Student: An aspartate sits in a loop at this site on the target, a YCII-related domain-containing protein from Actinomycetaceae. The target reads MKVLVEYLYDESKSAQMDEVRPKHRAHLQSLFEKDIVVASGPLEGSGAPGAVLLLNAASEGEALELLAEDPFFVGGFVAKRTARTWNPVIGIFA
The starting minibinder reads SEEARQREIARLERLIAKHQRLLAEVSGELDAAENAGNPDPEKIEYLRRRVVRIVRALAEERAELAAA

The predicted pose of the binder on its target:
């Protein structure tokens, strides 16, 4: 099943995030290659800085466990994470 | 340490079990998509790529477990 994970970033850590971003992206790429991550990207526009990550996971708890070694999370740059089951009824993921 | 080795074994076993279940699910979805009355080639190609990723992940995890 699909789980939507949202990160809320700590804005005070943006410079540290810039240094870590290549490792973060490499980690998510490896999870994509293992069919764990379906898609991932930053939220843009107005509002707090954050990201959305779509995972193949059996539960919201498993989705968060599968992301536990994300360099952005390990580095302390993610102020809050939420995970919610998502049922894609239309599109290629249906 | 022995504790670190046991944690790594447990992690690999969970990943293998996850990927075995995922492979069964995606293989079933692929079979259904291939046999649909109006097959969608984009969805079939997407599901085939998923199967390749899962099989590759299983092979790597099994090799790591054997070496642990």
């Amino acid at each position: 099943m699909k789980v939507l994970v949202e990160y809320l970033y700590d804005e005070s850590k943006s410079a540290q995030m810039d240094e870590v971003r290549p490792k973060h992206r490499a980690h998510l790429q490896s999870l994509f290659e293992k069919d764990i991550v379906v898609a991932s990207g930053p939220l843009e526009g107005s509002g707090a800085p954050g990201a959305v990550l779509l995972l193949n996971a059996a539960s919201e708890g498993e989705a968060l466990e599968l992301l536990a070694e994300d360099p952005f999370f390990v580095g302390g740059f993610v102020a809050k994470r939420t995970a919610r089951t998502w049922n894609p009824v239309i599109g290629i993921f249906a | 340490s022995e504790e670190a080795r046991q944690r790594e074994i447990a992690r690999l076993e969970r990943l293998i079990a996850k990927h075995q279940r995922l492979l069964a699910e995606v293989s079933g979805e692929l079979d259904a998509a291939e046999n649909a009355g109006n097959p969608d080639p984009e969805k079939i190609e997407y599901l085939r790529r998923r199967v390749v990723r899962i099989v590759r992940a299983l092979a790597e995890e099994r090799a790591e477990l054997a070496a642990a």
What surrounds that aspartate?

Tutor: The target's Asp35 follows Phe32, Glu33 and Lys34, with Asn56, Glu62 and the chain's tail also facing the binder's two helices. Every structure and binding effect here is computed by a prediction model, not measured.

Student: What comes of the opening round, with threonine in place of the binder's Ser27 and leucine in place of Glu42?

Tutor: The modelled interaction gets stronger, and this becomes the reference. Position 27 has no lasting target contact either way, and Leu42 only grazes the target's Ile92, which the glutamate rested against. The contacts don't explain the gain.

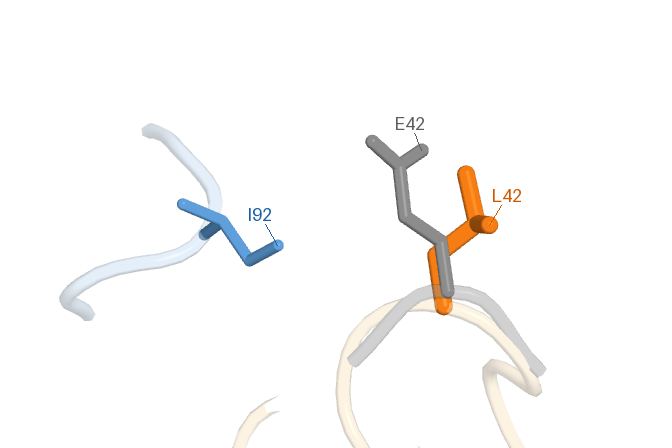
Leucine in place of Glu42 near Ile92, with the old side chain gray, the new one orange and target residues blue. In every panel, a dashed line is a polar contact in that particular model; only those that persist from model to model count as bonds in the text.

Student: And isoleucine in place of Lys18, with threonine in place of Ala59?

Tutor: The pair is predicted to stabilize the complex and is kept. In the first helix, Lys18 bonded to the target's Asn56 backbone, paired with Glu62 and touched Leu66; isoleucine simply leans on Glu62. Thr59 stays clear. The binder's Leu22 loosens from Asp35, but its Arg14 and Arg21 now reach the target's Glu65 and Ala58, which may compensate.

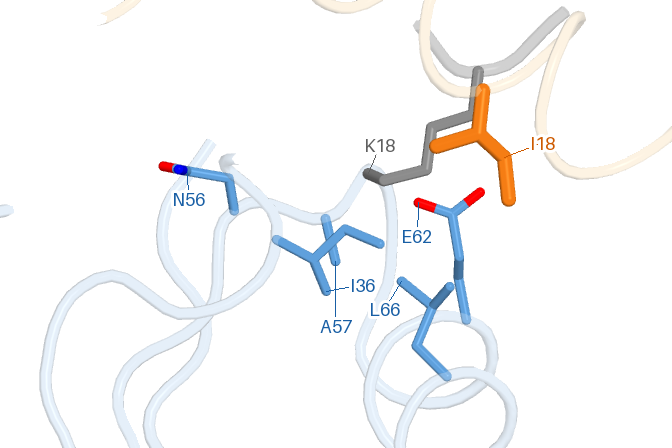
Isoleucine in place of Lys18, with the target's Ile36, Asn56, Ala57, Glu62 and Leu66.

Student: What about histidine in place of Arg21 and valine in place of Arg50?

Tutor: That is far less likely to bind, by the model, which cannot place it reliably. Arg21 formed a salt bridge with the target's Glu62. Arg50, in the second helix, formed one with Asp35 and hydrogen-bonded to Asn56. Both replacements are shorter and largely uncharged, so either loss could matter.

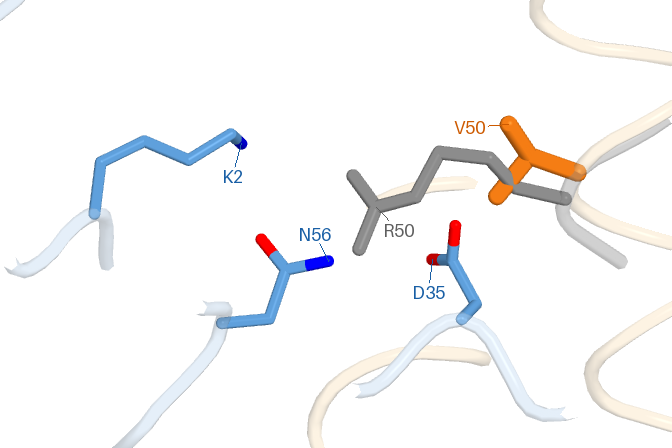
Valine in place of Arg50, with the target's Lys2, Asp35 and Asn56.

Student: Suppose we have tryptophan in place of His19, lysine in place of Leu22 and glutamate in place of Ile54?

Tutor: The calculation strongly disfavors them and yields no dependable arrangement. His19 hydrogen-bonded to the target's Lys34 backbone, Leu22 brushed Asp35, and Ile54 lay against it. Glutamate might repel that aspartate, or tryptophan might crowd the loop.

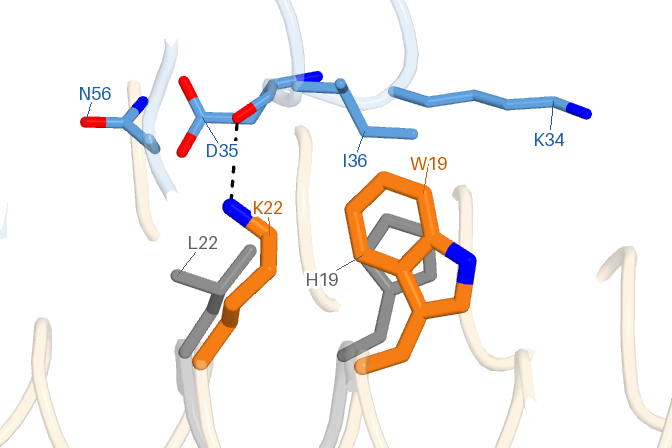
Tryptophan in place of His19 and lysine in place of Leu22, with the target's Lys34, Asp35, Ile36 and Asn56.

Student: How about tryptophan in place of Tyr46 and histidine in place of Arg53?

Tutor: The modelled interaction gets much weaker. Tyr46 covered the target's Ile92 and Phe93, while tryptophan keeps only Phe93. Arg53 lay along the target's Phe32 and Glu33; histidine instead bonds to the Glu33 backbone. Both may fit less closely, despite new contacts from the binder's Ile18 and Leu22.

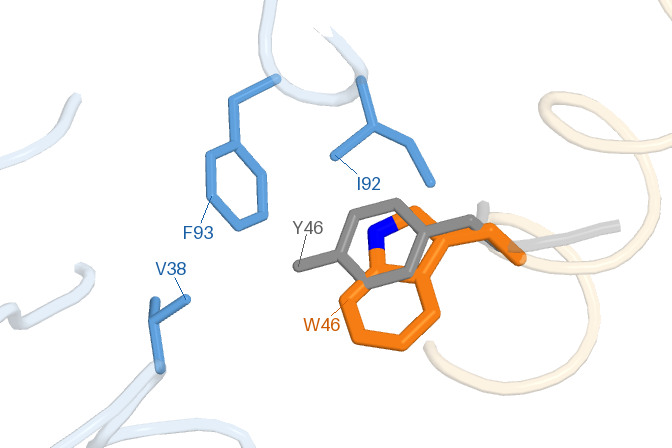
Tryptophan in place of Tyr46, with the target's Val38, Ile92 and Phe93.

Student: And alanine in place of Leu15, glutamine in place of Arg50 and glutamate in place of Arg53?

Tutor: These are computed to be highly unfavorable, leaving the binder's placement uncertain. Leu15 only skimmed the target's Ile36 and Leu66. The likelier problem is removing both arginines and adding negative charge near the target's Glu33 and Asp35.

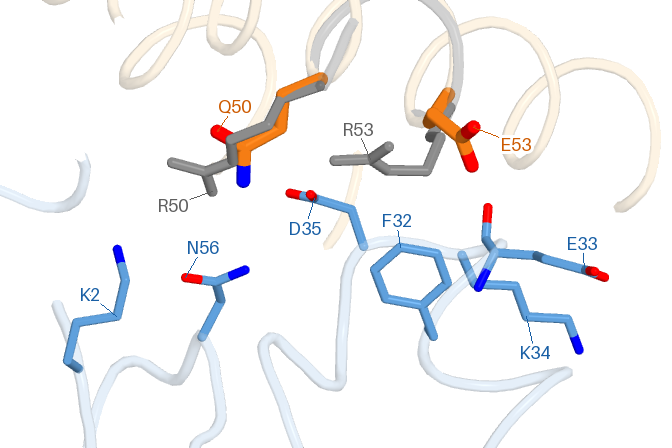
Glutamine in place of Arg50 and glutamate in place of Arg53, laid onto the reference pose, with the target's Lys2, Phe32 through Asp35, and Asn56.

Student: What does glutamate in place of His19 do, alongside histidine in place of Lys43?

Tutor: The design is less likely to bind, by the model. His43 preserves the lysine's hydrogen bond to the target's Ala94 backbone. Glu19 touches the target's Lys34 but loses the backbone bond, plausibly because a carboxylate has no hydrogen to donate. The binder's Ile18 also leaves Glu62.

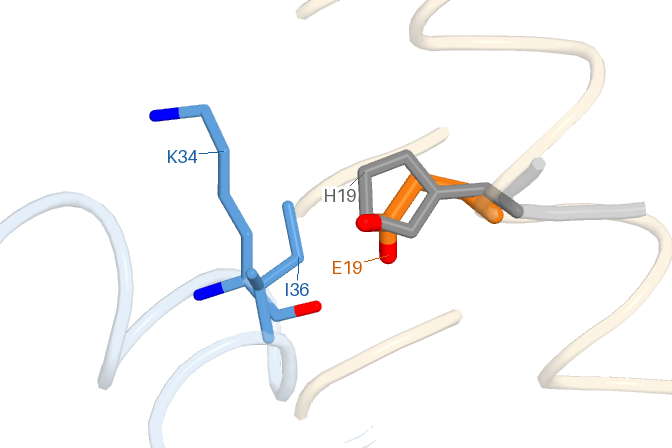
Glutamate in place of His19, with the target's Lys34 and Ile36.

Student: And leucine in place of Arg21, with phenylalanine in place of Tyr46?

Tutor: They are predicted to destabilize the complex greatly. Phe46 still meets the target's Ile92 and Phe93, whereas Leu21 loses both Ala58 and the Glu62 salt bridge. That points toward the arginine, though the missing tyrosine hydroxyl could contribute.

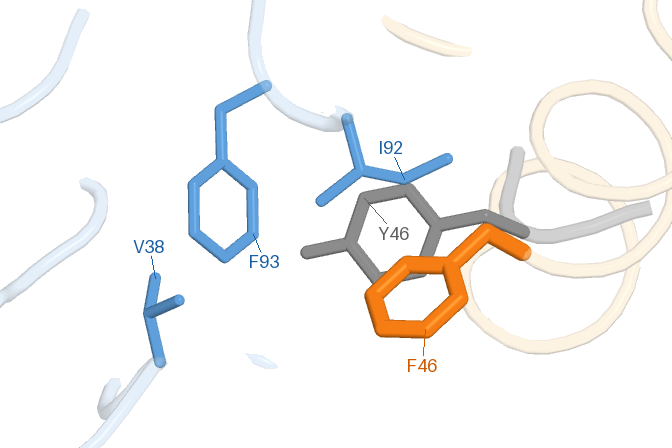
Phenylalanine in place of Tyr46, with the target's Val38, Ile92 and Phe93.

Student: What follows from threonine in place of Arg14, tryptophan in place of Arg21 and aspartate in place of the binder's Ala57?

Tutor: The set is heavily disfavored by the calculation, with no trustworthy placement. Neither threonine nor tryptophan can keep the salt bridges to the target's Glu65 and Glu62. Aspartate also adds bulk and charge where alanine sat against the target's Lys34.

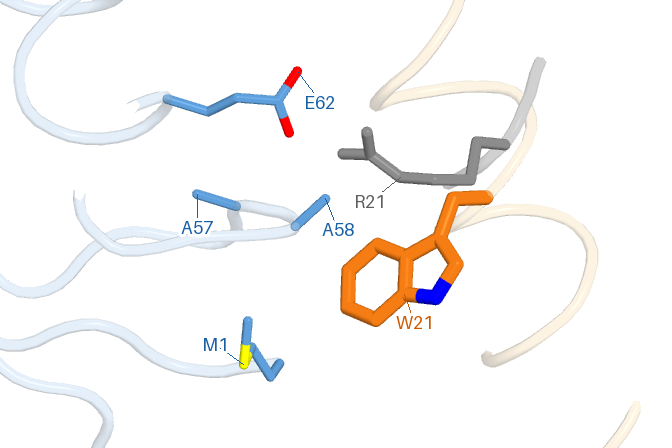
Tryptophan in place of Arg21, with the target's Met1, Ala57, Ala58 and Glu62.

Student: How do glutamine in place of Arg53 and serine in place of Ile54 fare?

Tutor: The modelled interaction weakens sharply. Gln53 only brushes the target's Phe32 and Glu33, which arginine lay against, and Ser54 has just a glancing contact with Asp35. The smaller side chains probably leave this patch poorly covered.

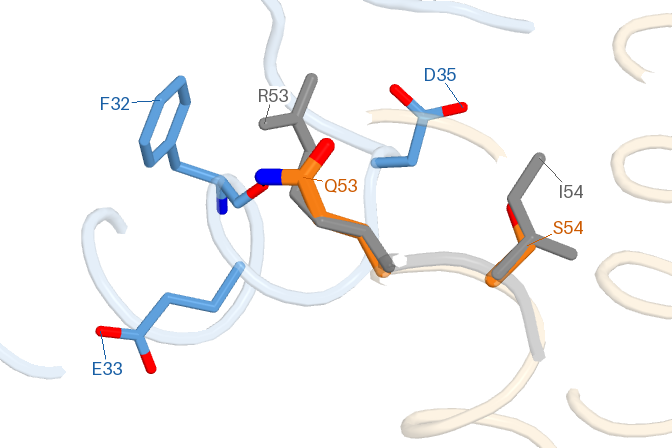
Glutamine in place of Arg53 and serine in place of Ile54, with the target's Phe32, Glu33 and Asp35.

Student: And methionine in place of Glu25, with glutamine in place of Lys43?

Tutor: That is computed to be unfavorable. Position 25 grazes the target's Met1 either way, but Gln43 loses the bond to Ala94. The binder's Tyr46 also slips off Ile92 and its Arg14 leaves Glu65, suggesting that Lys43 helps steady the interface.

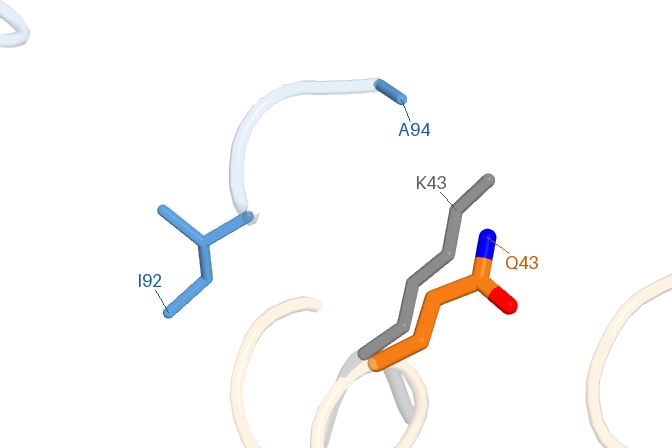
Glutamine in place of Lys43, with the target's Ile92 and Ala94.

Student: What about phenylalanine in place of Leu15 and histidine in place of Arg50?

Tutor: By the model, binding becomes far less likely, and no convincing complex emerges. Histidine probably cannot reproduce arginine's links to the target's Asp35 and Asn56, while phenylalanine may crowd Ile36 and Leu66.

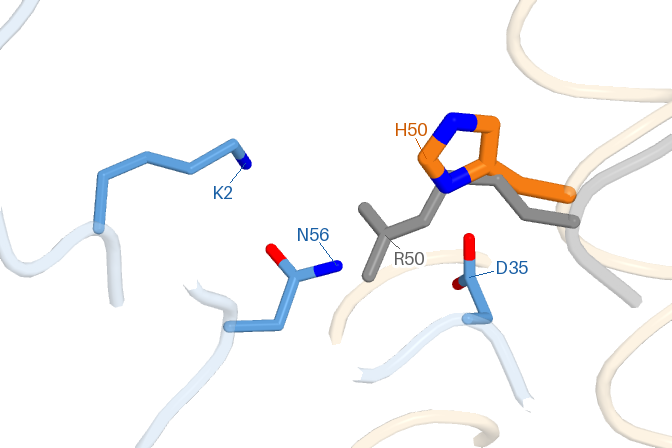
Histidine in place of Arg50, with the target's Lys2, Asp35 and Asn56.

Student: And leucine in place of Glu25, with serine in place of Arg50?

Tutor: These are predicted to destabilize the complex. Leu25 has no lasting contact. Ser50 gives up the salt bridge but hydrogen-bonds to the target's Asp35, and the binder's Leu22 settles against Asp35 and Asn56. That may explain a milder loss than in earlier rounds replacing Arg50, although the accompanying substitutions differ.

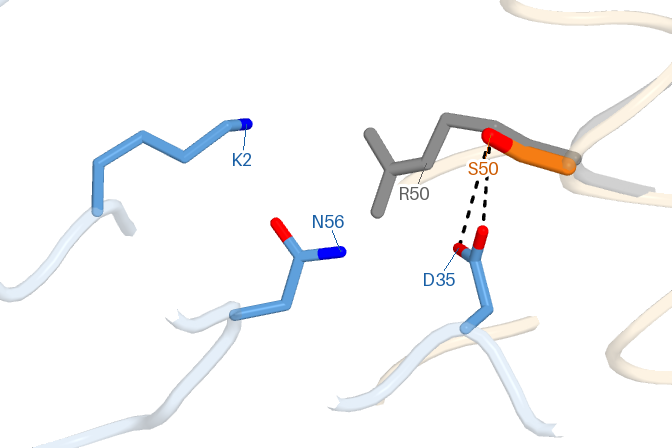
Serine in place of Arg50, with the target's Lys2, Asp35 and Asn56.

Student: How does valine in place of Leu15 do, with lysine in place of Arg21?

Tutor: The calculation disfavors them by a wide margin. Neither keeps a stable target contact. Lysine retains the charge yet loses the target's Ala58 and Glu62, so arginine's reach and broad, flat tip may matter, though valine could share responsibility.

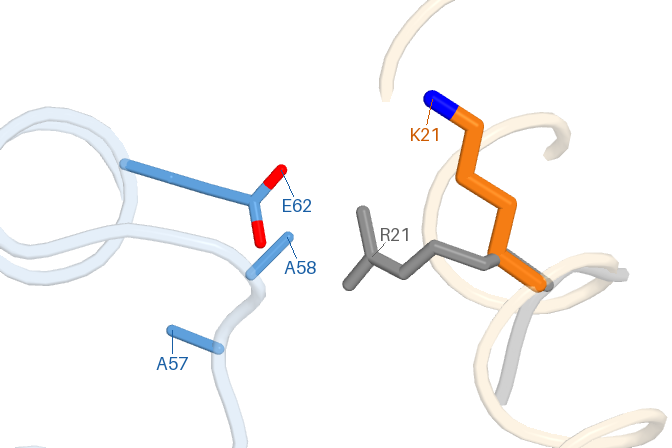
Lysine in place of Arg21, with the target's Ala57, Ala58 and Glu62.

Student: What happens with methionine in place of Leu22, proline in place of Ala24 and glutamine in place of Pro41?

Tutor: The trio is computed to be favorable and becomes the reference. Met22 rests against the target's Asp35, which leucine only brushed, and the binder's Ile18 gains contact with Leu66. Methionine's long, flexible chain may fit better. Positions 24 and 41 stay off the target but could reshape the helices, so credit is uncertain.

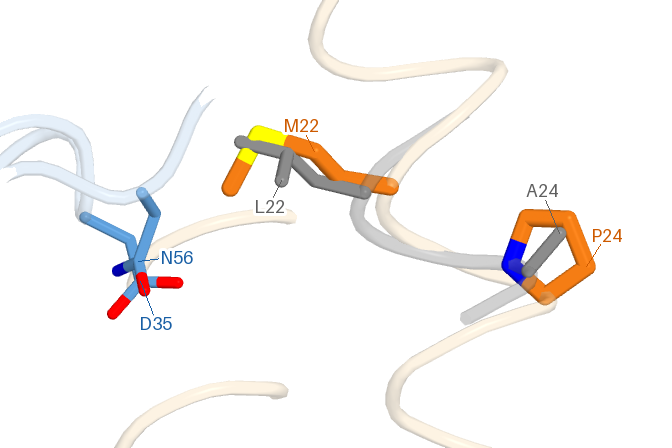
Methionine in place of Leu22 and proline in place of Ala24, with the target's Asp35 and Asn56.

Student: And proline in place of Glu3, with glutamine in place of Glu29?

Tutor: The modelled interaction is essentially unchanged, and the reference stays. Neither first-helix position engages the target before or after, which fits that result.

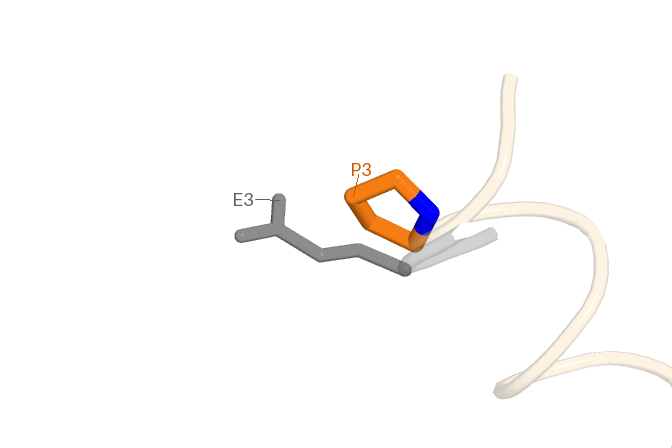
Proline in place of Glu3, with no target residue close enough to draw.

Student: What about lysine in place of Leu15, lysine in place of Arg53 and arginine in place of Glu61?

Tutor: They are predicted to destabilize the complex severely. Arg53, in this reference, forms a salt bridge with the target's Asp35; lysine loses it, despite touching that residue and bonding to the Phe32 backbone. Arg61 brings positive charge near the target's Lys34, and Lys15 drifts from Ile36 and Leu66 toward Glu69. Lost attraction and added repulsion may both count.

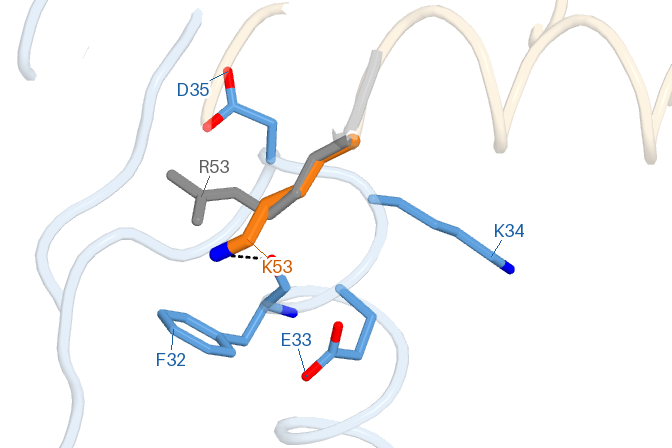
Lysine in place of Arg53, with the target's Phe32, Glu33, Lys34 and Asp35.

Student: Which design comes out best overall?

Tutor: The one combining the substitutions from rounds one, two and fifteen. It has a confidently modelled interface and is far more likely to bind than the start, by the model. It reads SEEARQREIARLERLIAIHQRMLPEVTGELDAAENAGNPDQLKIEYLRRRVVRIVRALTEERAELAAA

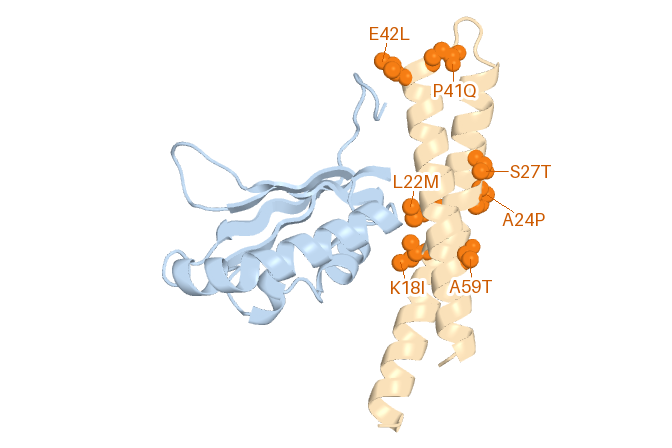
The whole final complex, with the target pale blue, the binder pale orange and side chains differing from the start as orange spheres.

Student: So what does this target want from a binder?

Tutor: The predictions favor surrounding its Asp35 with arginines at binder positions 50 and 53 and nonpolar side chains, Met22 and Ile54. At the target's Glu62, they favor the binder's Arg21 for a salt bridge, with Ile18 alongside reaching Leu66. The binder's His19 and Lys43 supply hydrogen bonds to the target's backbone at Lys34 and Ala94, its Tyr46 covers Ile92 and Phe93, and its small Ala57 sits against Lys34.

They disfavor designs that replace those three arginines, even with lysine at 21 or 53, add acidic residues facing the target's Glu33 to Asp35 stretch, or put arginine at 61 near its Lys34. Because substitutions always come in groups, each individual preference remains an inference.